# Side-chain replacements in a nanobody directed at Amb a 11

A histidine, the partner of the catalytic cysteine, is the most distinctive residue of the site considered here on Amb a 11.0101, a cysteine protease from ragweed (Ambrosia artemisiifolia). All structures are predictions, and every verdict on binding is calculated from their interfaces rather than measured.

Target sequence: GSAPGSIDTDPNKDFIYANVTKIPDKVDWREKNAVTDVKGQGGCGSCWAFAAVVALEGINAIRTGKLVKFSEQQLVDCDMTNAGCDGGLMEPAFTYVIKHGGIAPEASYPYVGKRETCDKAKIKDVLKIDGRQNVPGLDEEALRKAVAHQPVATGIQLSGHGLQFYSEGVYTGDCGTEPNHGVGIVGYGENEKGIKFWTVKNSWGPTWGEKGYIHLQRGARKEGLCGVAMHSSFPIMNDPNPPKDDPNGPKDDPDAPKDPKF

Starting nanobody: EVQLVESGGGVVQPGGSLRLSCAASGFTLRYYIMSWVRQAPGKGPEWVSSIASLFNFKMYADSVKGRFTISRDNSKNTLYLQMNSLRPEDTALYYCAKDPLFGEDFDRSSQGTLVTVSS

The predicted pose of the binder on its target:
């Protein structure tokens, strides 16, 4: 066959947002229709799959204009580099999506809350991605640059007595720096008291925290509060309308009909 | 300066065991996903195992599952690979990597430690 390009699975390639110099003071991807409703993982230790899917849903919405729920169950059942309900990592989940033909909508492959045999017949109408990268660790400004462009998957430590009972506001307490839970970062900002924060989507249903979310203080420590800046990663989906200064981007055809999808 | 120094390799008979160590300096090992990678003579690098702080999650290539165990000691800033039931096909240069590669590509930044399994 004549495959025009290779899939980039190298997580250590140069950070695509490294040279970004101007980004907004606040971002909330929920306001841009890039975040689905809060989901619940149930009794399955599949937070890694839910975290990866937040990022996949986000980049799909940003690139295509369509907000689609994607299948955590496909990842749980079919990503054999991870351990289903016994845990996993978001980075290998993105590699699975790249190498194994994409990820199906949730409607095609619904969540059942336990690991089942991979059902390839349900894998249809997939989202495909072009690569993945890690955000440079221990660098909350790099993380902010990434989140300014798309939702990002990350790990946090959800331990400590205060987090058990978190209900609202910007959390500023101690939760350690040994991440044990995967989540999606969907924004950042600053409250009226001047406390900077990350907006974090959890997968414990909409009754936990602030309607399923937690706001973590931003700028508190090098690891990020709760370790939020230690293990962040995101999928890459090439922009169909790349920046006009890109010498390798698509050329406008003045005679071509306009396609609002591109 | 970031450094990774591997040790514990050697010559062992099939069925034997070795414990590899990777001493890290210049960075705090627990902040990163850490991997063992091996490269047999004349072959490209092959991912062996990874360990991450998230869930203290450990991953293994299919070829080593059940025989190899990855671990780390954060107080010594050291990564380990316990290799049991060694086979001739495990013969390779073993090295550790920070920010691991899953799949085909990686950058080696250390000399590694040679494991030879022969009768």
């Amino acid at each position: 066959g004549s495959a025009p390009g290779s899939i980039d699975t190298d997580p250590n390639k140069d950070f695509i947002y490294a040279n970004v110099t101007k980004i907004p003071d606040k971002v909330d991807w929920r306001e841009k229709n890039a975040v689905t409703d809060v989901k619940g993982q149930g009794g399955c230790g599949s937070c890694w799959a839910f975290a990866a899917v937040v990022a996949l849903e986000g980049i799909n919405a940003i690139r295509t204009g369509k907000l689609v729920k994607f299948s955590e169950q496909q990842l749980v059942d079919c990503d054999m580099t991870n351990a289903g309900c016994d845990g996993g990592l978001m980075e290998p989940a993105f590699t699975y999506v790249i190498k194994h033909g994409g990820i199906a909508p949730e409607a095609s492959y619904p969540y059942v809350g336990k690991r089942e045999t991979c059902d390839k017949a349900k894998i249809k109408d997939v989202l495909k991605i072009d690569g993945r990268q890690n955000v440079p660790g221990l660098d909350e400004e790099a993380l902010r640059k990434a989140v300014a462009h798309q939702p990002v998957a990350t790990g946090i430590q959800l331990s400590g007595h205060g987090l058990q009972f978190y209900s609202e506001g910007v959390y500023t307490g101690d939760c350690g720096t040994e991440p044990n839970h995967g989540v999606g970062i969907v924004g950042y900002g600053e409250n009226e008291k001047g406390i900077k924060f990350w907006t974090v989507k959890n997968s414990w249903g909409p009754t936990w925290g602030e309607k399923g979310y937690i706001h973590l203080q931003r700028g508190a420590r090098k690891e990020g509060l709760c370790g939020v800046a230690m293990h962040s990663s995101f999928p890459i989906m090439n922009d169909p309308n790349p920046p006009k200064d890109d010498p390798n981007g698509p050329k406008d055809d003045p005679d071509a009909p306009k396609d609002p999808k591109f | 300066e970031v450094q990774l120094v591997e040790s514990g390799g050697g010559v062992v008979q099939p069925g034997g065991s070795l414990r590899l160590s990777c001493a890290a300096s210049g960075f705090t090992l627990r902040y990163y996903i850490m991997s063992w990678v091996r490269q047999a003579p004349g072959k490209g690098p092959e991912w062996v195992s990874s360990i991450a702080s998230l869930f203290n999650f450990k991953m293994y290539a299919d070829s080593v599952k059940g025989r190899f165990t990855i671990s780390r000691d954060n107080s010594k800033n050291t990564l380990y690979l316990q290799m049991n039931s060694l086979r001739p096909e495990d013969t390779a240069l073993y090295y550790c990597a920070k920010d691991p590669l899953f799949g085909e590509d990686f950058d080696r930044s250390s000399q590694g430690t040679l494991v030879t399994v022969s009768s």

Numbering is sequential along each chain and follows no antibody scheme. Each mutant is made from, and compared with, the best nanobody so far, called the parent.

## Phe55 to Ala

Nanobody Phe55 loses its aromatic ring. Its contacts are unknown, because the starting design cannot be placed reliably on the target. Predicted binding is reduced. The mutant's placement is also uncertain, but the loss suggests that a large nonpolar side chain is useful here.

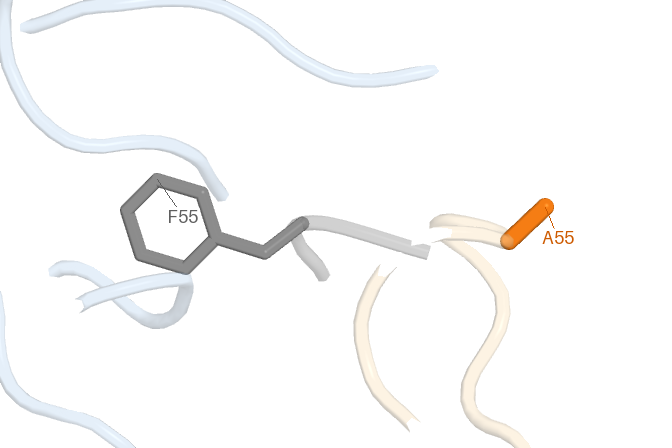
Phe55 to Ala, with the old side chain gray and the new one orange; target residues, blue in other close-ups, are too distant to appear. In every panel, a dashed line is a polar contact in that particular model; the discussion ignores those that don't recur across predictions.

## Gly103 to Asp

An acid replaces Gly103, a third-loop residue with no established partner. The mutant ranks about level with the parent and is not kept. It too lacks a dependable pose, although the position appears to tolerate a charge.

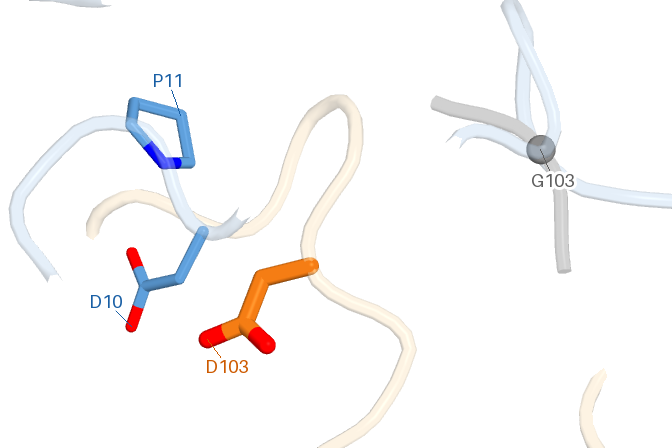
Gly103 to Asp, with the parent laid onto the mutant's pose near target Asp10 and Pro11.

## Tyr32 to Trp and Pro100 to Val

This mutant enlarges Tyr32 in the first loop and frees the backbone at Pro100 in the third, neither having known contacts. Predicted binding is essentially unchanged, so the parent stays. Both replacements may be tolerated, or their effects may cancel.

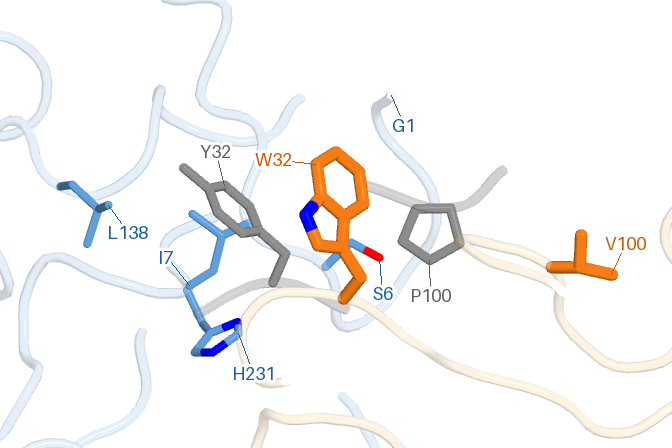
Tyr32 to Trp and Pro100 to Val, with target Ser6, Ile7, Leu138 and His231.

## Phe55 to Ser, Phe57 to Ser and Gly103 to Leu

Two second-loop phenylalanines, their partners undefined, become small and polar, while Gly103 gains a hydrophobic side chain. The calculation disfavors the combination. Loss of aromatic surface would agree with the Ala55 result, though the three effects cannot be separated.

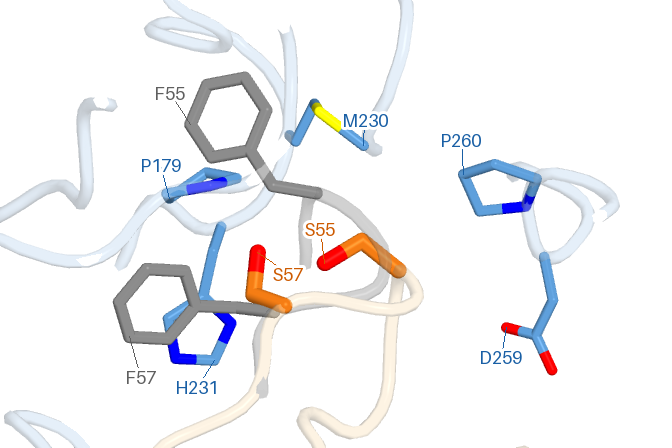
Phe55 to Ser and Phe57 to Ser, superposed in the mutant's pose, with target Pro179, Met230 and His231.

## Ile33 to Trp, Ser53 to Tyr and Leu101 to Ile

Large rings replace Ile33 and Ser53, and Leu101 becomes its beta-branched isomer, all in unresolved surroundings. Predicted affinity decreases. Crowding is a possible cause, but no trustworthy structure supports it.

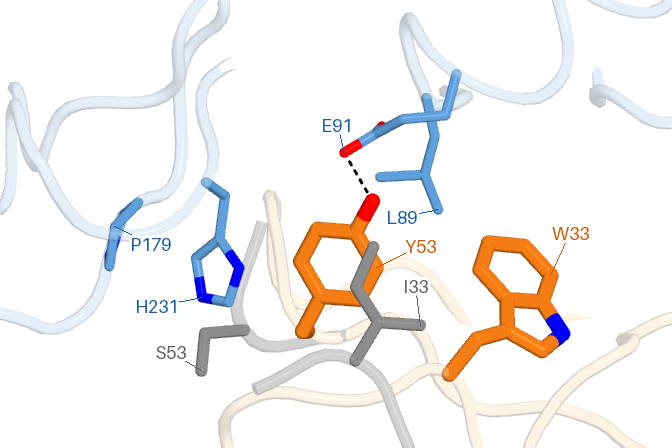
Ile33 to Trp and Ser53 to Tyr, with target Leu89, Glu91, Pro179 and His231.

## Leu54 to Phe, Asn56 to Gly and Leu101 to Gly

Leu54 becomes aromatic, while Asn56 and Leu101 lose their side chains; what the three touch in the parent is unclear. This mutant ranks lower. Either the bulkier ring or looser loops could be responsible.

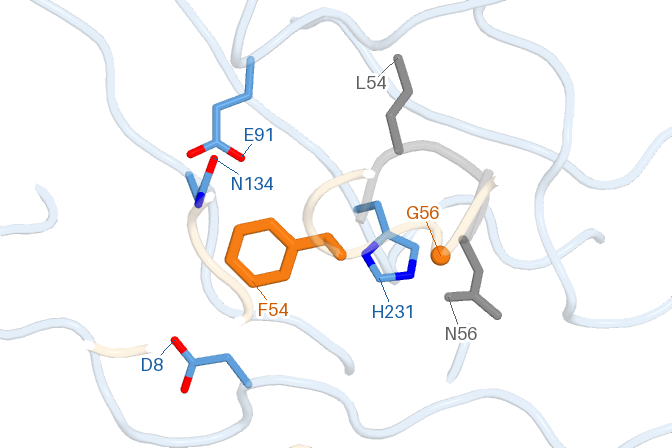
Leu54 to Phe and Asn56 to Gly, overlaid in the mutant's pose, with target Asp8, Glu91, Asn134 and His231.

## Tyr32 to Asp, Ile33 to Val and Leu54 to Phe

In the same unplaced parent, phenylalanine at 54 now accompanies an acid at 32 and a shorter branch at 33. Predicted binding is again reduced. The shared Phe54 is a suspect, although neither mutant isolates it.

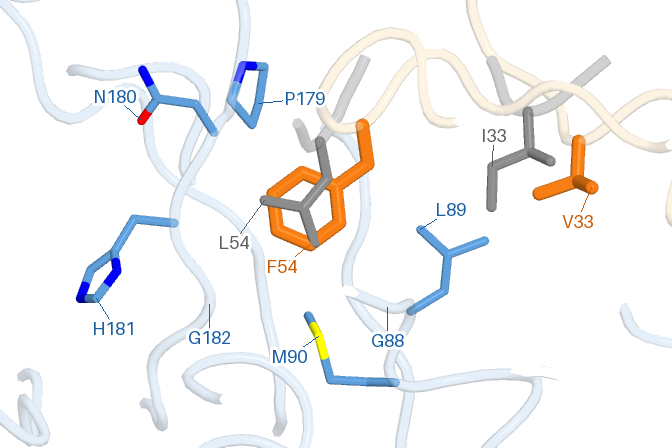
Leu54 to Phe and Ile33 to Val, with target Leu89, Met90, Pro179 and His181.

## Arg30 to Leu and Phe102 to Glu

The first loop gives up the positive charge of Arg30, and the third exchanges Phe102 for an acid. Neither old residue has identifiable partners. Predicted affinity stays about the same, and the parent is retained. With both poses uncertain, no contact explains this tolerance.

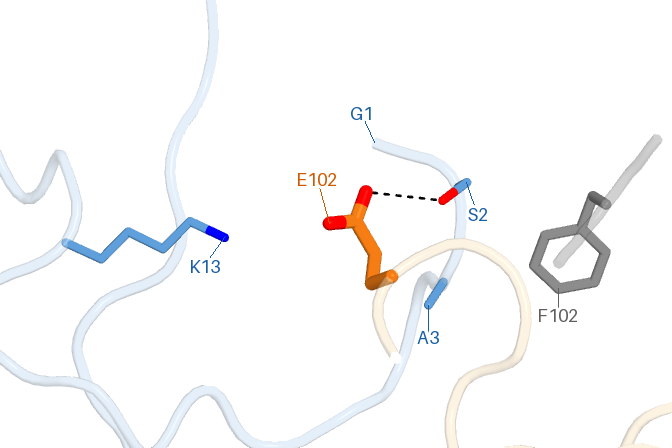
Phe102 to Glu, overlaid in the mutant's pose, with target Gly1, Ser2, Ala3 and Lys13.

## Phe55 to Ser and Asp99 to Thr

Small hydroxyl-bearing side chains replace the ring of Phe55 and the acid of Asp99, neither with assigned contacts. The pair is disfavored by the calculation. Losing Phe55 may be explanation enough, which leaves the role of Asp99 open.

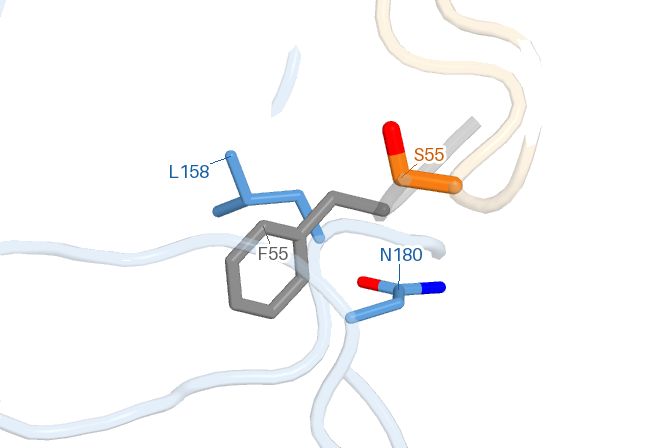
Phe55 to Ser, with the parent superposed on the mutant beside target Leu158 and Asn180.

## Leu54 to Ala, Phe55 to Leu and Asp99 to Met

Leu54 and Phe55 shrink but stay nonpolar, and Asp99 loses its charge. Their original partners are undetermined. The mutant ranks below the parent. Hydrophobicity without sufficient size may be inadequate at 54 and 55, but Met99 confounds that reading.

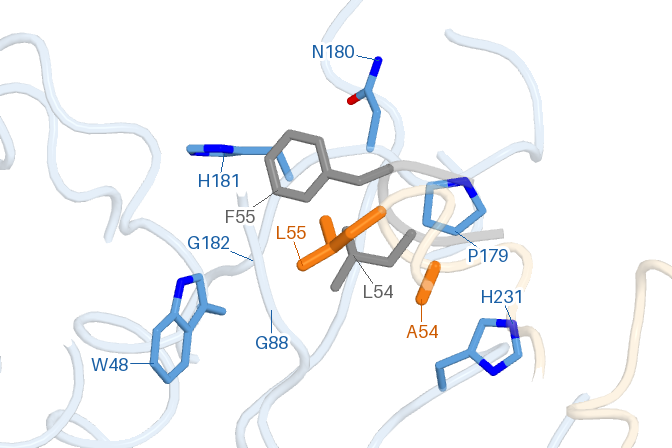
Leu54 to Ala and Phe55 to Leu, with target Trp48, Pro179, His181 and His231.

## Leu54 to Ser

Leu54, its surroundings still unknown, is replaced on its own by a small polar residue. Predicted affinity falls. The mutant has no reliable pose, but the loss belongs to this position and plausibly reflects missing hydrophobic surface.

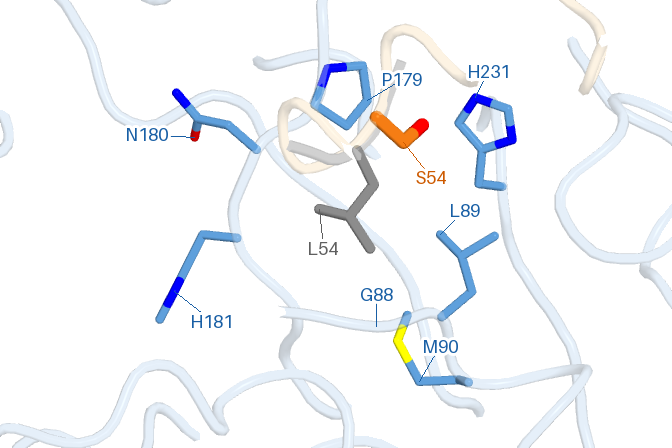
Leu54 to Ser, with target Leu89, Met90, His181 and His231.

## Pro100 to Glu

A flexible acid replaces Pro100, which has no defined contacts. Predicted binding is improved, and this mutant becomes the parent. The nanobody can now be placed, yet Glu100 only grazes target Ala3, too little to explain the gain. The loop may settle differently, although removing proline seems insufficient, since Val100 brought no benefit alongside Trp32.

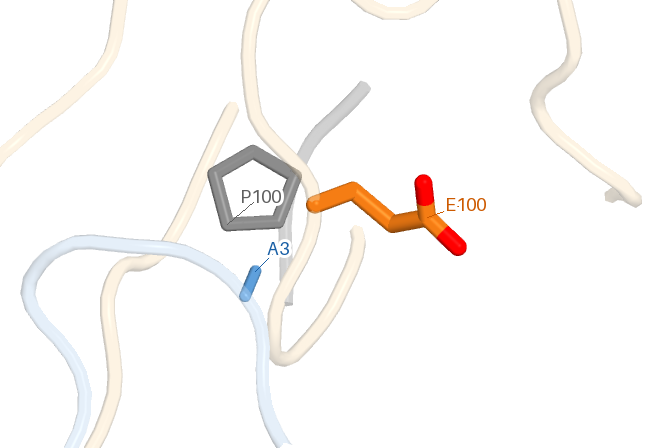
Pro100 to Glu, with the parent laid onto the mutant's pose beside target Ala3.

## Tyr32 to Phe, Ile33 to Val and Asp107 to Val

These replacements remove a hydroxyl, a methyl group and a charge, respectively. In the parent, Tyr32 rests against target Ser6 and hydrogen-bonds to Thr9, the backbone of Ile33 bonds to target Ser6, and Asp107 makes no lasting contact. The mutant ranks higher, and all three replacements are carried forward.

Phe32 only brushes target Ser6 and Ile7. Val33 keeps the backbone bond and now lies against target Ala3 and Gly5, while nanobody Ala52 also reaches Gly5. Val107 stays out of the interface. Smaller side chains may let the target's N-terminal segment sit closer, but no single replacement can be credited, and Val33 also appeared in a disfavored mutant.

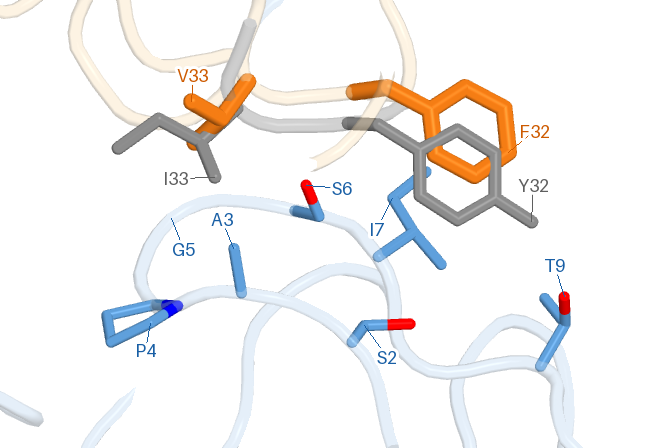
Tyr32 to Phe and Ile33 to Val, with target Ser2 through Ile7 and Thr9.

## Lys58 to Ile and Leu101 to Gly

Lys58, which has no persistent target contact, becomes nonpolar, and Leu101, which leans on target Pro4, loses its side chain. The calculation favors this mutant, and both replacements are kept. Neither new residue holds a contact with the target, but nanobody Phe102 now meets target Leu89. Glycine may let the loop turn that ring toward the surface. Ile58 could also contribute, however, and Gly101 did not rescue the earlier mutant carrying Phe54 and Gly56.

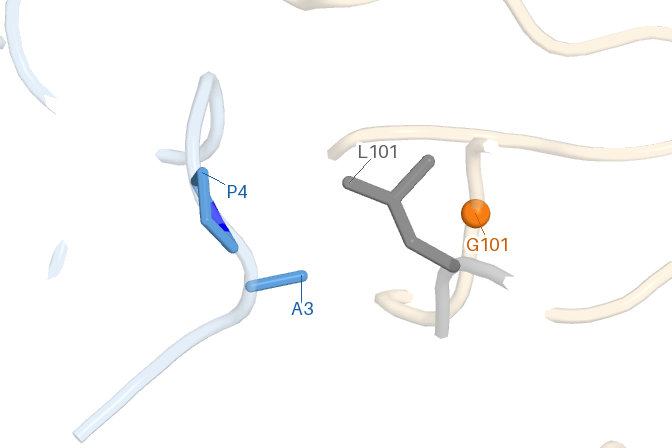
Leu101 to Gly, with target Ala3 and Pro4.

## The resulting nanobody and its interface

The best design combines Tyr32 to Phe, Ile33 to Val, Lys58 to Ile, Pro100 to Glu, Leu101 to Gly and Asp107 to Val. It ranks far above the start, and its interface is predicted with moderate confidence.

Final nanobody: EVQLVESGGGVVQPGGSLRLSCAASGFTLRYFVMSWVRQAPGKGPEWVSSIASLFNFIMYADSVKGRFTISRDNSKNTLYLQMNSLRPEDTALYYCAKDEGFGEDFVRSSQGTLVTVSS

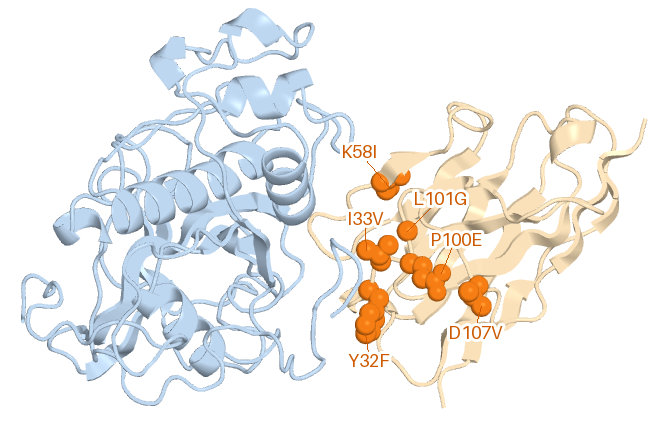
The final complex, with the target pale blue, the nanobody pale orange and the replaced side chains as orange spheres.

The predictions favor a hydrophobic second loop at the catalytic cleft. Nanobody Phe55 lies against target Met90, Gly155, Asn180, His181 and Gly182 and shares a backbone hydrogen bond with Pro179. Leu54 contacts target Gly5, Leu89, Met90 and His231, while Phe57 covers target Asn82, Ala83 and Gly87 through Leu89. Every mutant altering these three ranks lower, although only 54 and 55 are tested singly.

The models also favor compact residues at 33, 52 and 53, beside the target's N-terminal segment. The backbones of nanobody Tyr31, Val33, Ser53 and Leu54 hydrogen-bond to that segment, as does the acid of Asp99. Elsewhere, nanobody Ser53, Arg30 and Asn74 bond to target His231, Thr177 and Glu178, respectively. In the third loop, glutamate is preferred to proline at 100, and glycine at 101 may help Phe102 pack. The predictions argue against shrinking Leu54 or Phe55 and, less firmly, against aromatic bulk at 33, 53 or 54.